The site on this HTH cro/C1-type domain-containing protein poses a problem of mixed chemistry: a binder has to cover long nonpolar stretches on several helices while accommodating the charged side chains among them. All structures and binding outcomes here are computed, and none is measured.

Target sequence: MSKLQKYISKRIRILRTQSGMTQEQLEEKADLGTNYAYKLENLEPNIKISTLEKIIEALNVDLQTFFDLTLKEESTDLAQLIDTIKSLPEYKQNKVISAINTIINETK

Starting minibinder, 81 residues with two helices: HLPPLTKKQEAKVYKLLFKVMQYTFRVLAKRLAKKYKKKLKKAKSKGKKKKLEKKFFQALEKLWNRLEKKMLEQFKNVLKP

Computed backbone of the complex, before any changes:
Amino acid sequence: MSKLQKYISKRIRILRTQSGMTQEQLEEKADLGTNYAYKLENLEPNIKISTLEKIIEALNVDLQTFFDLTLKEESTDLAQLIDTIKSLPEYKQNKVISAINTIINETK
Amino acid sequence: HLPPLTKKQEAKVYKLLFKVMQYTFRVLAKRLAKKYKKKLKKAKSKGKKKKLEKKFFQALEKLWNRLEKKMLEQFKNVLKP
Repeated sequence: MSKLQKYISKRIRILRTQSGMTQEQLEEKADLGTNYAYKLENLEPNIKISTLEKIIEALNVDLQTFFDLTLKEESTDLAQLIDTIKSLPEYKQNKVISAINTIINETK
Repeated sequence: HLPPLTKKQEAKVYKLLFKVMQYTFRVLAKRLAKKYKKKLKKAKSKGKKKKLEKKFFQALEKLWNRLEKKMLEQFKNVLKP
């Protein structure tokens, strides 16, 4: 529960930041209590479904888009991934690549 | 007998595989959200909508836990000699 909630809070922070909103602006637009966005992004409160819907509406996304992969992540994440793999002994490089493929294949 | 990774290398591998797991979760969660969006449009009462939303988050939690378990299994496999 808290691990998924922490992930959802991180997604909210990313989307808020990309839209140019402050925490206070999100709180106002989503009709949240004072300091709610701060608490959610930093202190890990449990989020109710109805509250998440209000936040998603304020961010101008729907629930499907909230999990969308087209949200821009830092392009340097790919370079950092390659650098991490290259920093390992060759035997471990192959094991890491295989592990990545095994996890991603869950999408098939 | 091959040498083990250093603790710093282990941490980097963990962070990498965790990012891959989060990516995979987003792919599958988006598909799940699409299915539940269709069900929510058909729900005629507020009670049915609340029950569907609860089921959606329960399904998200099960998906997350399954993917995290797979990621940890793969992490342990990478650490093996």

Each variant is made from the parent sequence, meaning the best design up to that point. Target residues are marked as such, and all others belong to the binder.

Binding-wise, the variant with isoleucine in place of Gln22 and threonine in place of Leu28 is predicted to be essentially unchanged. On helix 1, Ile22 meets target Tyr7 as glutamine does. Thr28 trades packing against target Glu106 and Thr107 for a hydrogen bond to the latter, which may compensate. The starting design remains the parent sequence.

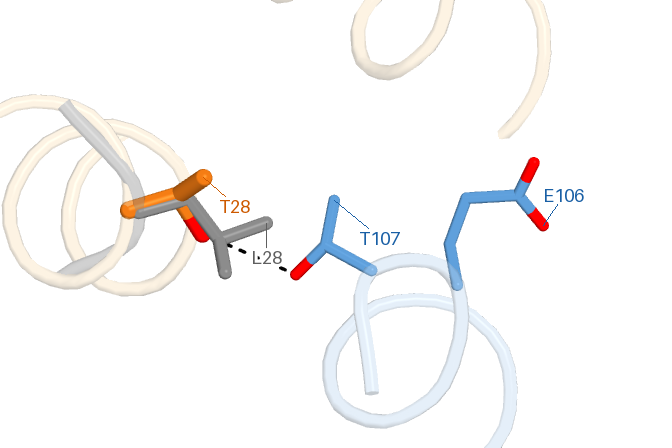
Threonine in place of Leu28 beside target Glu106 and Thr107, with the old side chain gray, the new one orange and target residues blue. In every panel, a dashed line is a polar contact in that particular model; a bond that most other predictions lack is treated as absent in the text.

Predicted affinity with isoleucine in place of both Leu79 and Lys80 shows no real departure from the parent sequence. Either residue at 79 only grazes target Lys92. Position 80 keeps its backbone hydrogen bond to target Lys92 and loses the one to target Lys95, apparently at little cost.

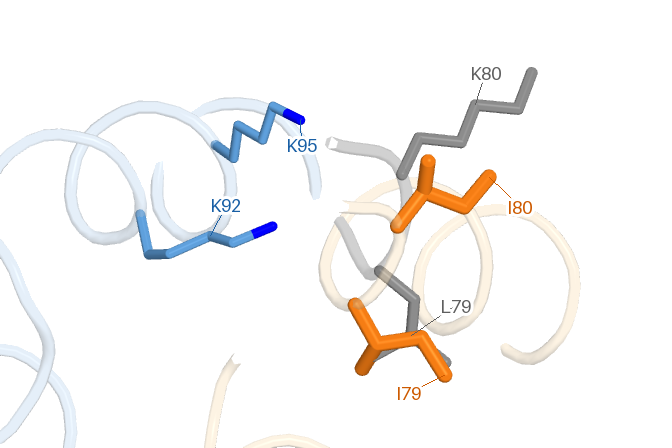
Isoleucine in place of Leu79 and Lys80, near target Lys92 and Lys95.

The affinity conferred by glutamate in place of Lys12 and lysine in place of Glu53 is computed to roughly equal that of the parent sequence. Position 12 hardly reaches the target. On helix 2, Lys53 turns a like-charge approach to target Glu53 into a salt bridge but gives up contact with target Ile49. Neither substitution is kept.

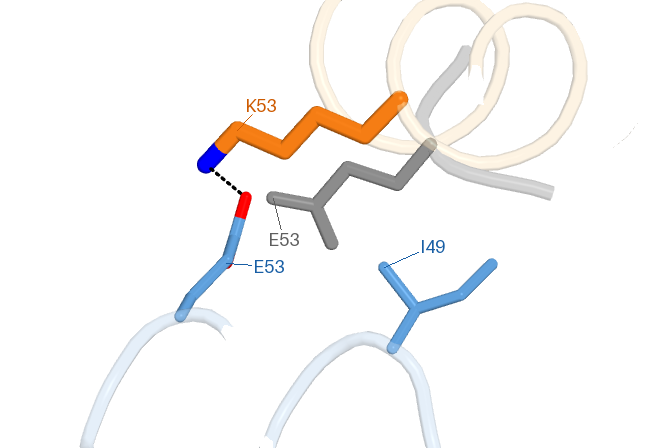
Lysine in place of binder Glu53, near target Ile49 and Glu53.

The variant with histidine in place of Phe25, glycine in place of Glu61 and asparagine in place of Met71 is impaired in predicted binding. Phe25 lies against target Leu4, Tyr7 and Phe67, whereas the more polar histidine finds no stable partner. Gly61 largely lets go of target Leu4, while Asn71 still meets target Ile103. Reduced nonpolar cover around target Leu4 is a likely cause.

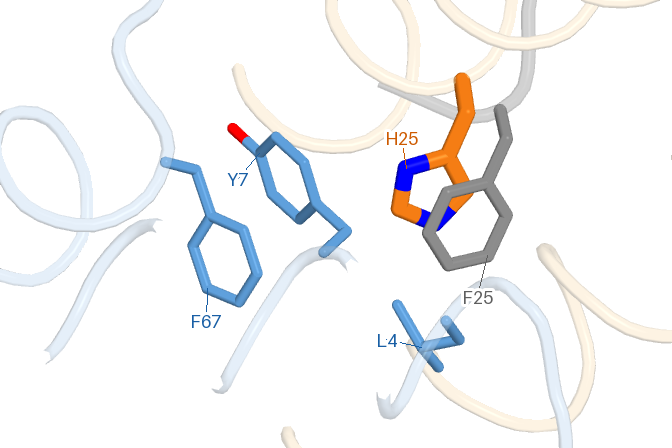
Histidine in place of Phe25, near target Leu4, Tyr7 and Phe67.

With lysine in place of Leu2 and phenylalanine in place of Tyr23, modelled affinity stays about level with the parent sequence. Lys2 still rests on target Tyr91, suggesting that this loop contact does not need leucine. The ring at 23 shifts from target Leu69 to target Glu74.

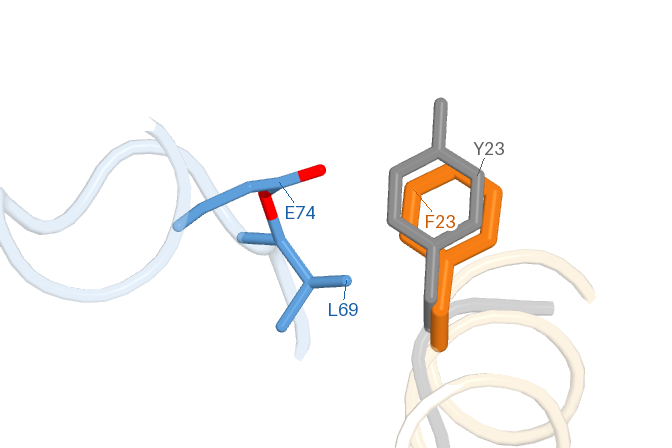
Phenylalanine in place of Tyr23, near target Leu69 and Glu74.

The predicted affinity conferred by phenylalanine in place of both Leu5 and Pro81, with tryptophan in place of Glu68, trails far behind that of the parent sequence. Trp68 forfeits the salt bridge to target Lys3 and makes no lasting contact. In the terminal loops, Phe5 loses target Pro89, and Phe81 loses a backbone hydrogen bond to target Tyr91. Any of these losses could contribute.

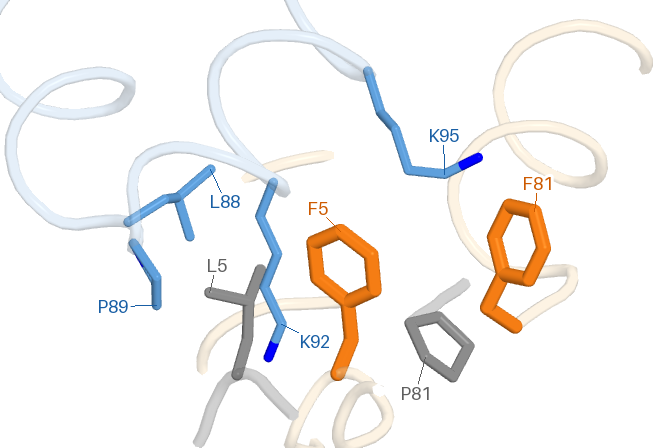
Phenylalanine in place of Leu5 and Pro81, near target Leu88, Pro89, Lys92 and Lys95.

Binding-wise, the variant with glycine in place of Leu28, arginine in place of Lys54 and lysine in place of Gln58 is computed to be about the same. Positions 54 and 58 scarcely engage the target. Gly28 gives up packing against target Glu106 and Thr107, so leucine again appears dispensable here.

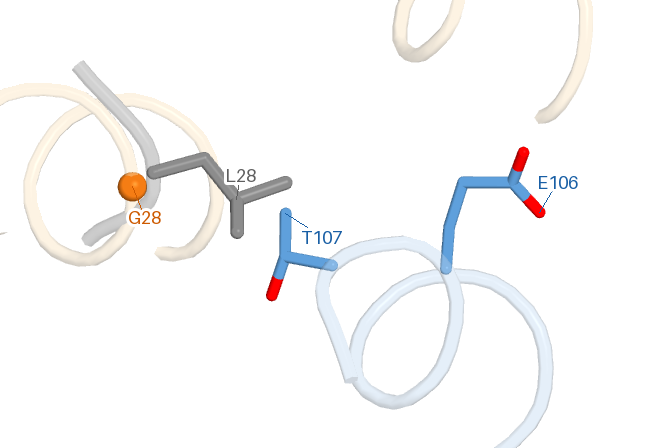
Glycine in place of Leu28, near target Glu106 and Thr107.

Expected affinity with tyrosine in place of Leu60, Trp64 and Lys70 shows a steep decline from the parent sequence. Originally, Leu60 meets target Phe67, Trp64 covers target Lys3, Leu4 and Tyr7, and Lys70 pairs with target Glu106. Tyrosine could upset both the nonpolar fit and the charge pair along helix 2, but the variant cannot be placed reliably on the target, so its contacts are unknown.

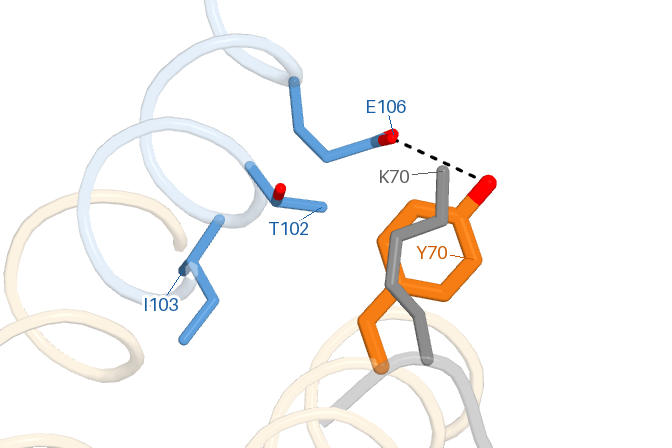
Tyrosine in place of Lys70, with target Thr102, Ile103 and Glu106.

The affinity conferred by leucine in place of Lys12, aspartate in place of Lys37 and phenylalanine in place of Glu53 is predicted to exceed that of the parent sequence. Phe53 removes a like-charge pairing and spreads across target Ile49, Glu53, Ile56 and Leu63, a mostly nonpolar patch that plausibly suits a ring. Asp37 sacrifices a salt bridge and sits close to target Asp62, but hydrogen bonds to the backbone of target Leu63 and Gln64, and to the latter's side chain, may repay that. Leu12 remains peripheral. No single substitution can be credited, and all three enter the parent sequence.

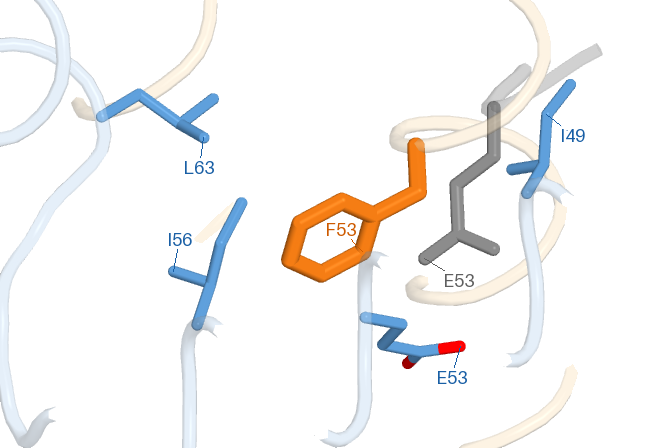
Phenylalanine in place of binder Glu53, near target Ile49, Glu53, Ile56 and Leu63.

The variant with tryptophan in place of Phe25, glutamate in place of Arg26 and serine in place of Asp37 is impaired in modelled binding. Trp25 adds contact with target Phe67, and Glu26 hydrogen bonds to target Tyr7 instead of the backbone of target Leu69. Ser37, however, loses the aspartate's hydrogen bonds, and the salt bridge from Lys30 to target Asp68 disappears. These losses may outweigh the gains.

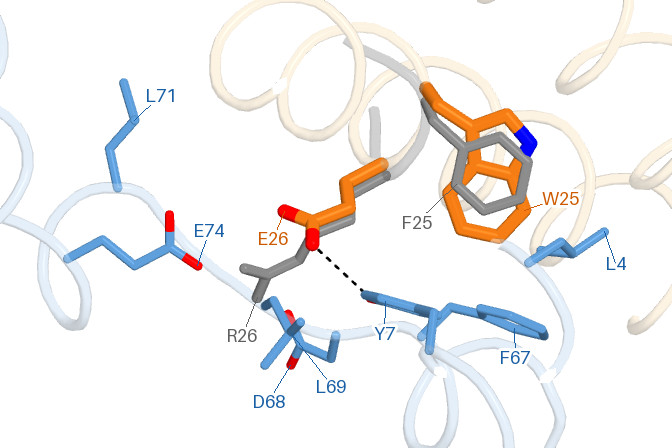
Tryptophan in place of Phe25 and glutamate in place of Arg26, near target Leu4, Tyr7, Phe67 and Leu69.

Computed affinity with methionine in place of Lys49, glutamine in place of Leu67 and threonine in place of Val78 barely departs from the parent sequence. Met49 has no steady partner, and Gln67 adds a hydrogen bond to target Glu106. Thr78, similar in shape to valine, loses packing on target Lys95 but retains target Val96 and the backbone bond to target Lys92.

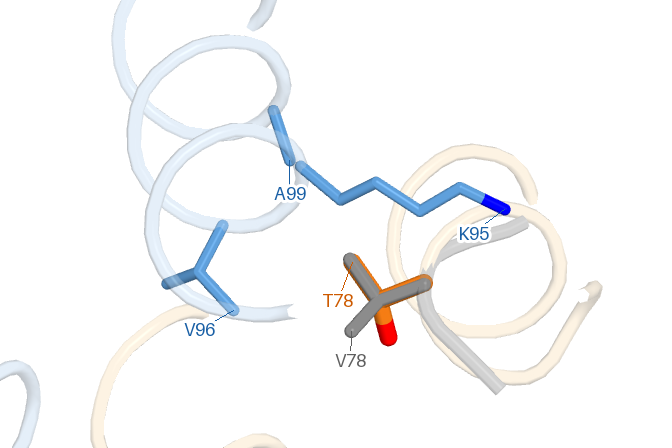
Threonine in place of Val78, near target Lys95, Val96 and Ala99.

The affinity conferred by histidine in place of Gln9, lysine in place of Phe53 and glycine in place of Leu79 is expected to trail that of the parent sequence. Lys53 forms salt bridges with target Glu53 and Glu57 but abandons target Ile49, Ile56 and Leu63, suggesting that charge pairs are worth less here than nonpolar packing. His9 adds contact with target Pro89. Gly79 stays marginal, though it could loosen the end of helix 2.

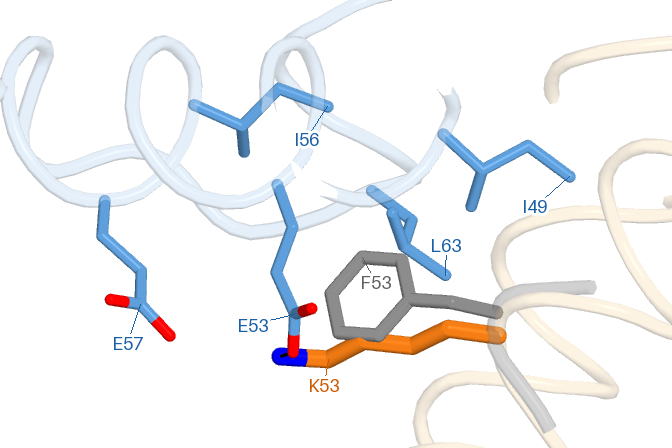
Lysine in place of Phe53, near target Ile49, Glu53, Ile56, Glu57 and Leu63.

Binding-wise, the variant with isoleucine in place of Leu17, asparagine in place of Lys30 and aspartate in place of Glu68 is predicted to be little changed. Ile17 draws back from target Ala99 and Ile103. Asn30 exchanges the salt bridge with target Asp68 for hydrogen bonds to target Gln64, and Asp68 on the binder still reaches target Lys3. Replacing or preserving those polar contacts may explain the tolerance.

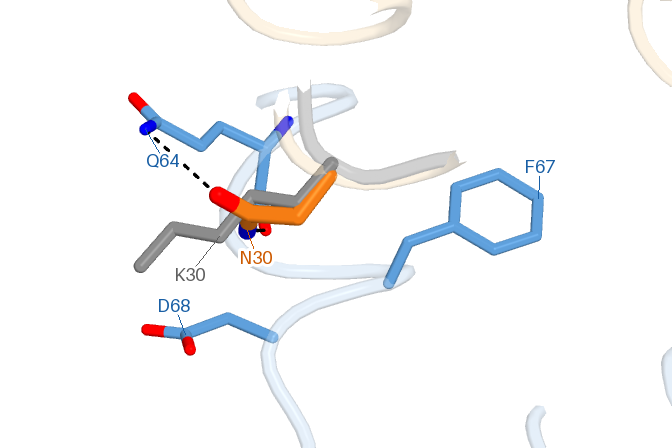
Asparagine in place of Lys30, near target Gln64, Phe67 and Asp68.

Modelled affinity with threonine in place of Leu28, lysine in place of Arg31 and glutamate in place of Gln74 shows no clear departure from the parent sequence. Thr28 gains a hydrogen bond to target Thr107 as Lys31 loses one to that residue's backbone. Glu74 lies against target Ala99, Thr102 and Ile103 just as the similarly shaped glutamine does.

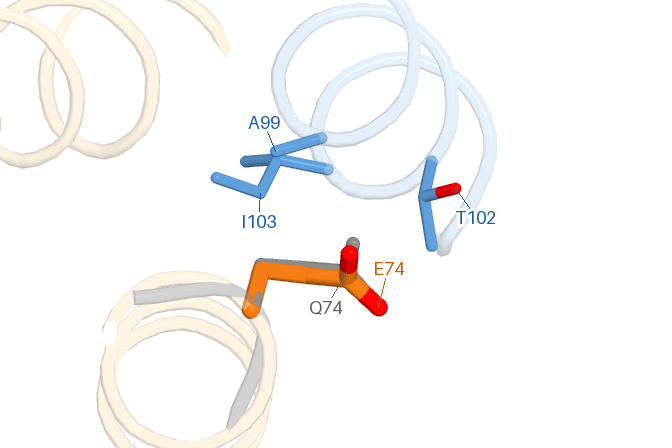
Glutamate in place of Gln74, near target Ala99, Thr102 and Ile103.

The predicted affinity conferred by methionine in place of Phe25 and glycine in place of Phe53 falls short of that of the parent sequence. Met25 only brushes target Leu4 and Tyr7, and Gly53 retains just a trace of contact with target Ile49. Uncovering two nonpolar patches is the likely cost, and glycine may also weaken its helix.

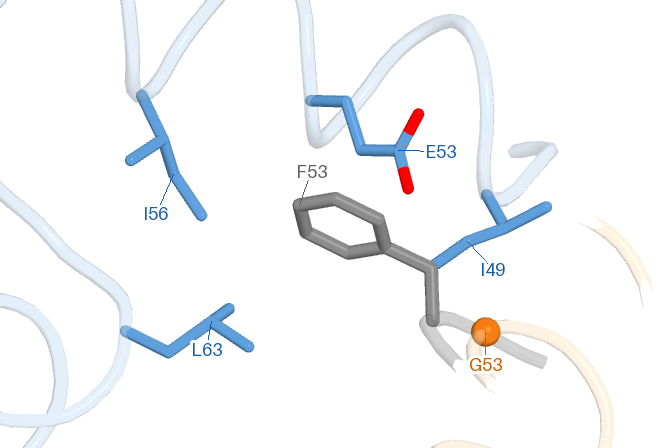
Glycine in place of Phe53, near target Ile49, Glu53, Ile56 and Leu63.

The variant with leucine in place of Tyr23 and alanine in place of Arg26 is greatly improved in predicted binding. Tyr23 has no stable contact in the parent sequence, whereas Leu23 rests against target Glu74. Ala26 still touches target Leu69 but lacks arginine's hydrogen bond to its backbone. Nearby, Lys19 gains a salt bridge to target Glu74 and contact with target Asp77, and Gln22 regains target Tyr7. The smaller, helix-favoring side chains may let helix 1 settle better, though their separate effects are unknown. Both join the parent sequence.

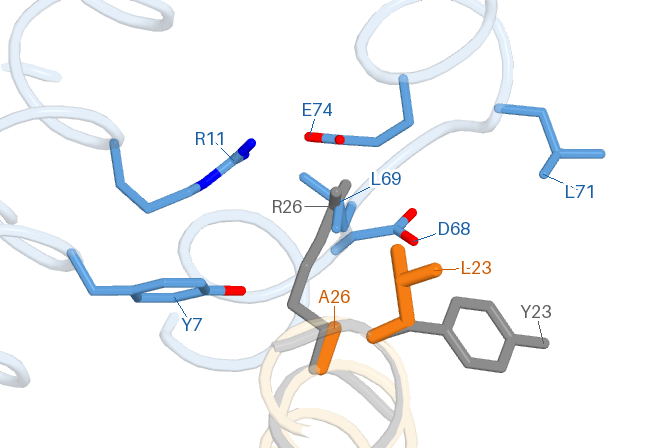
Leucine in place of Tyr23 and alanine in place of Arg26, near target Tyr7, Arg11, Leu69 and Glu74.

Computed affinity with glycine in place of Pro4, valine in place of Lys19 and aspartate in place of Ala33 declines sharply from the parent sequence. Short, uncharged Val19 loses salt bridges to target Glu74 and Asp77, along with packing on target Leu81. Asp33 puts a charge where alanine fits against target Leu63 and Gln64, and that contact mostly vanishes. Both are plausible causes, while Gly4 stays at the fringe.

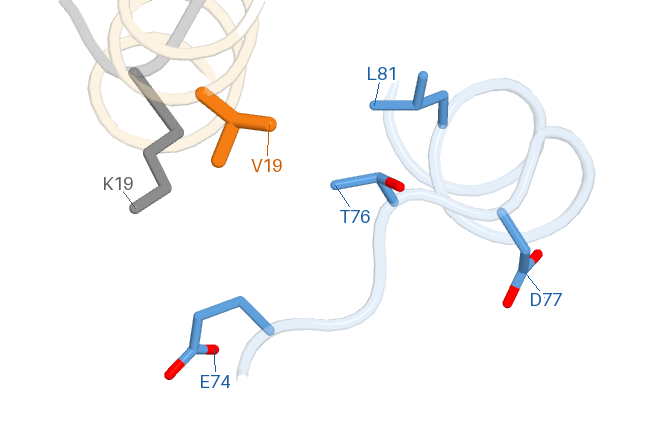
Valine in place of Lys19, near target Glu74, Thr76, Asp77 and Leu81.

The affinity conferred by isoleucine in place of Leu2 and alanine in place of Lys70 is predicted to trail that of the parent sequence. Ile2 keeps its contact with target Tyr91. Ala70 still touches target Glu106 but cannot pair with its charge, and nearby Leu28 loses that same partner. Since position 2 also tolerates lysine, the missing salt bridge is the likelier explanation.

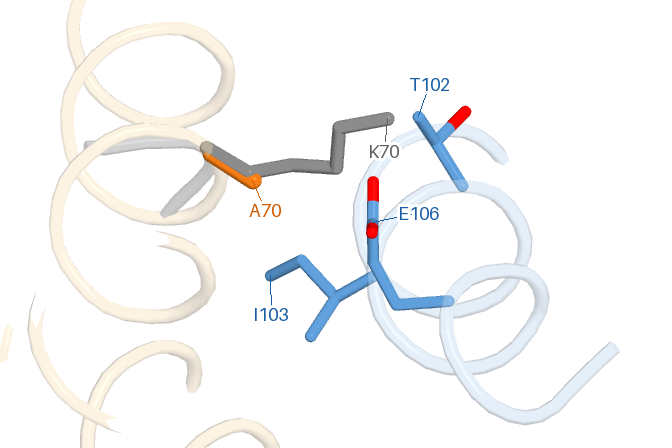
Alanine in place of Lys70, near target Thr102, Ile103 and Glu106.

The best design overall carries Leu12, Leu23, Ala26, Asp37 and Phe53. It is predicted to bind far better than the starting design, with a confidently modelled interface.

Final sequence: HLPPLTKKQEALVYKLLFKVMQLTFAVLAKRLAKKYDKKLKKAKSKGKKKKLFKKFFQALEKLWNRLEKKMLEQFKNVLKP

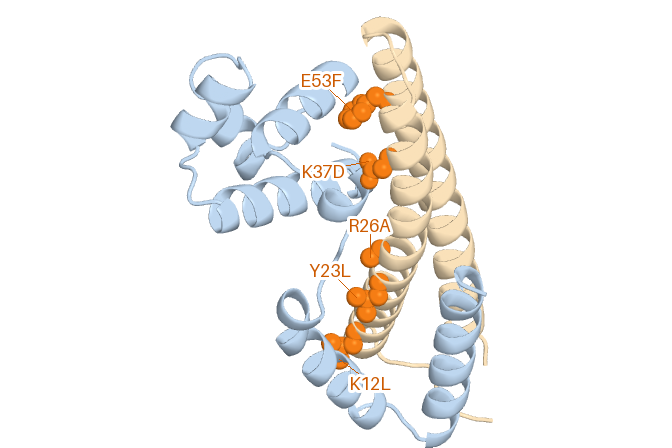
The final complex, with the target pale blue, the binder pale orange and side chains that differ from the start as orange spheres.

The predictions favor a long nonpolar face with charged partners along its edges. Val13, Leu16 and Val20 cover the target's C-terminal helices, while Phe56 and Phe57 meet the region around target Leu63 and Phe67, although none of these five is varied. Phenylalanine is favored at 25, against target Leu4 and Tyr7, and at 53, against target Ile56 and Leu63. Leu60 and Trp64 are best retained, and leucine at 23 with alanine at 26 is preferred to the bulkier original pair. Among polar contacts, the predictions favor Lys19 facing target Glu74 and Asp77, Asp37 at the backbone of target Leu63 and Gln64, an acidic residue at 68 for target Lys3, and Lys70 for target Glu106.

Positions 2, 28 and 30 appear more forgiving. The predictions discourage replacing either favored phenylalanine, removing the charges at 19, 68 or 70, putting aspartate at 33, or introducing several aromatic substitutions at established contacts at once. Each of these preferences is inferred from substitutions made in combination.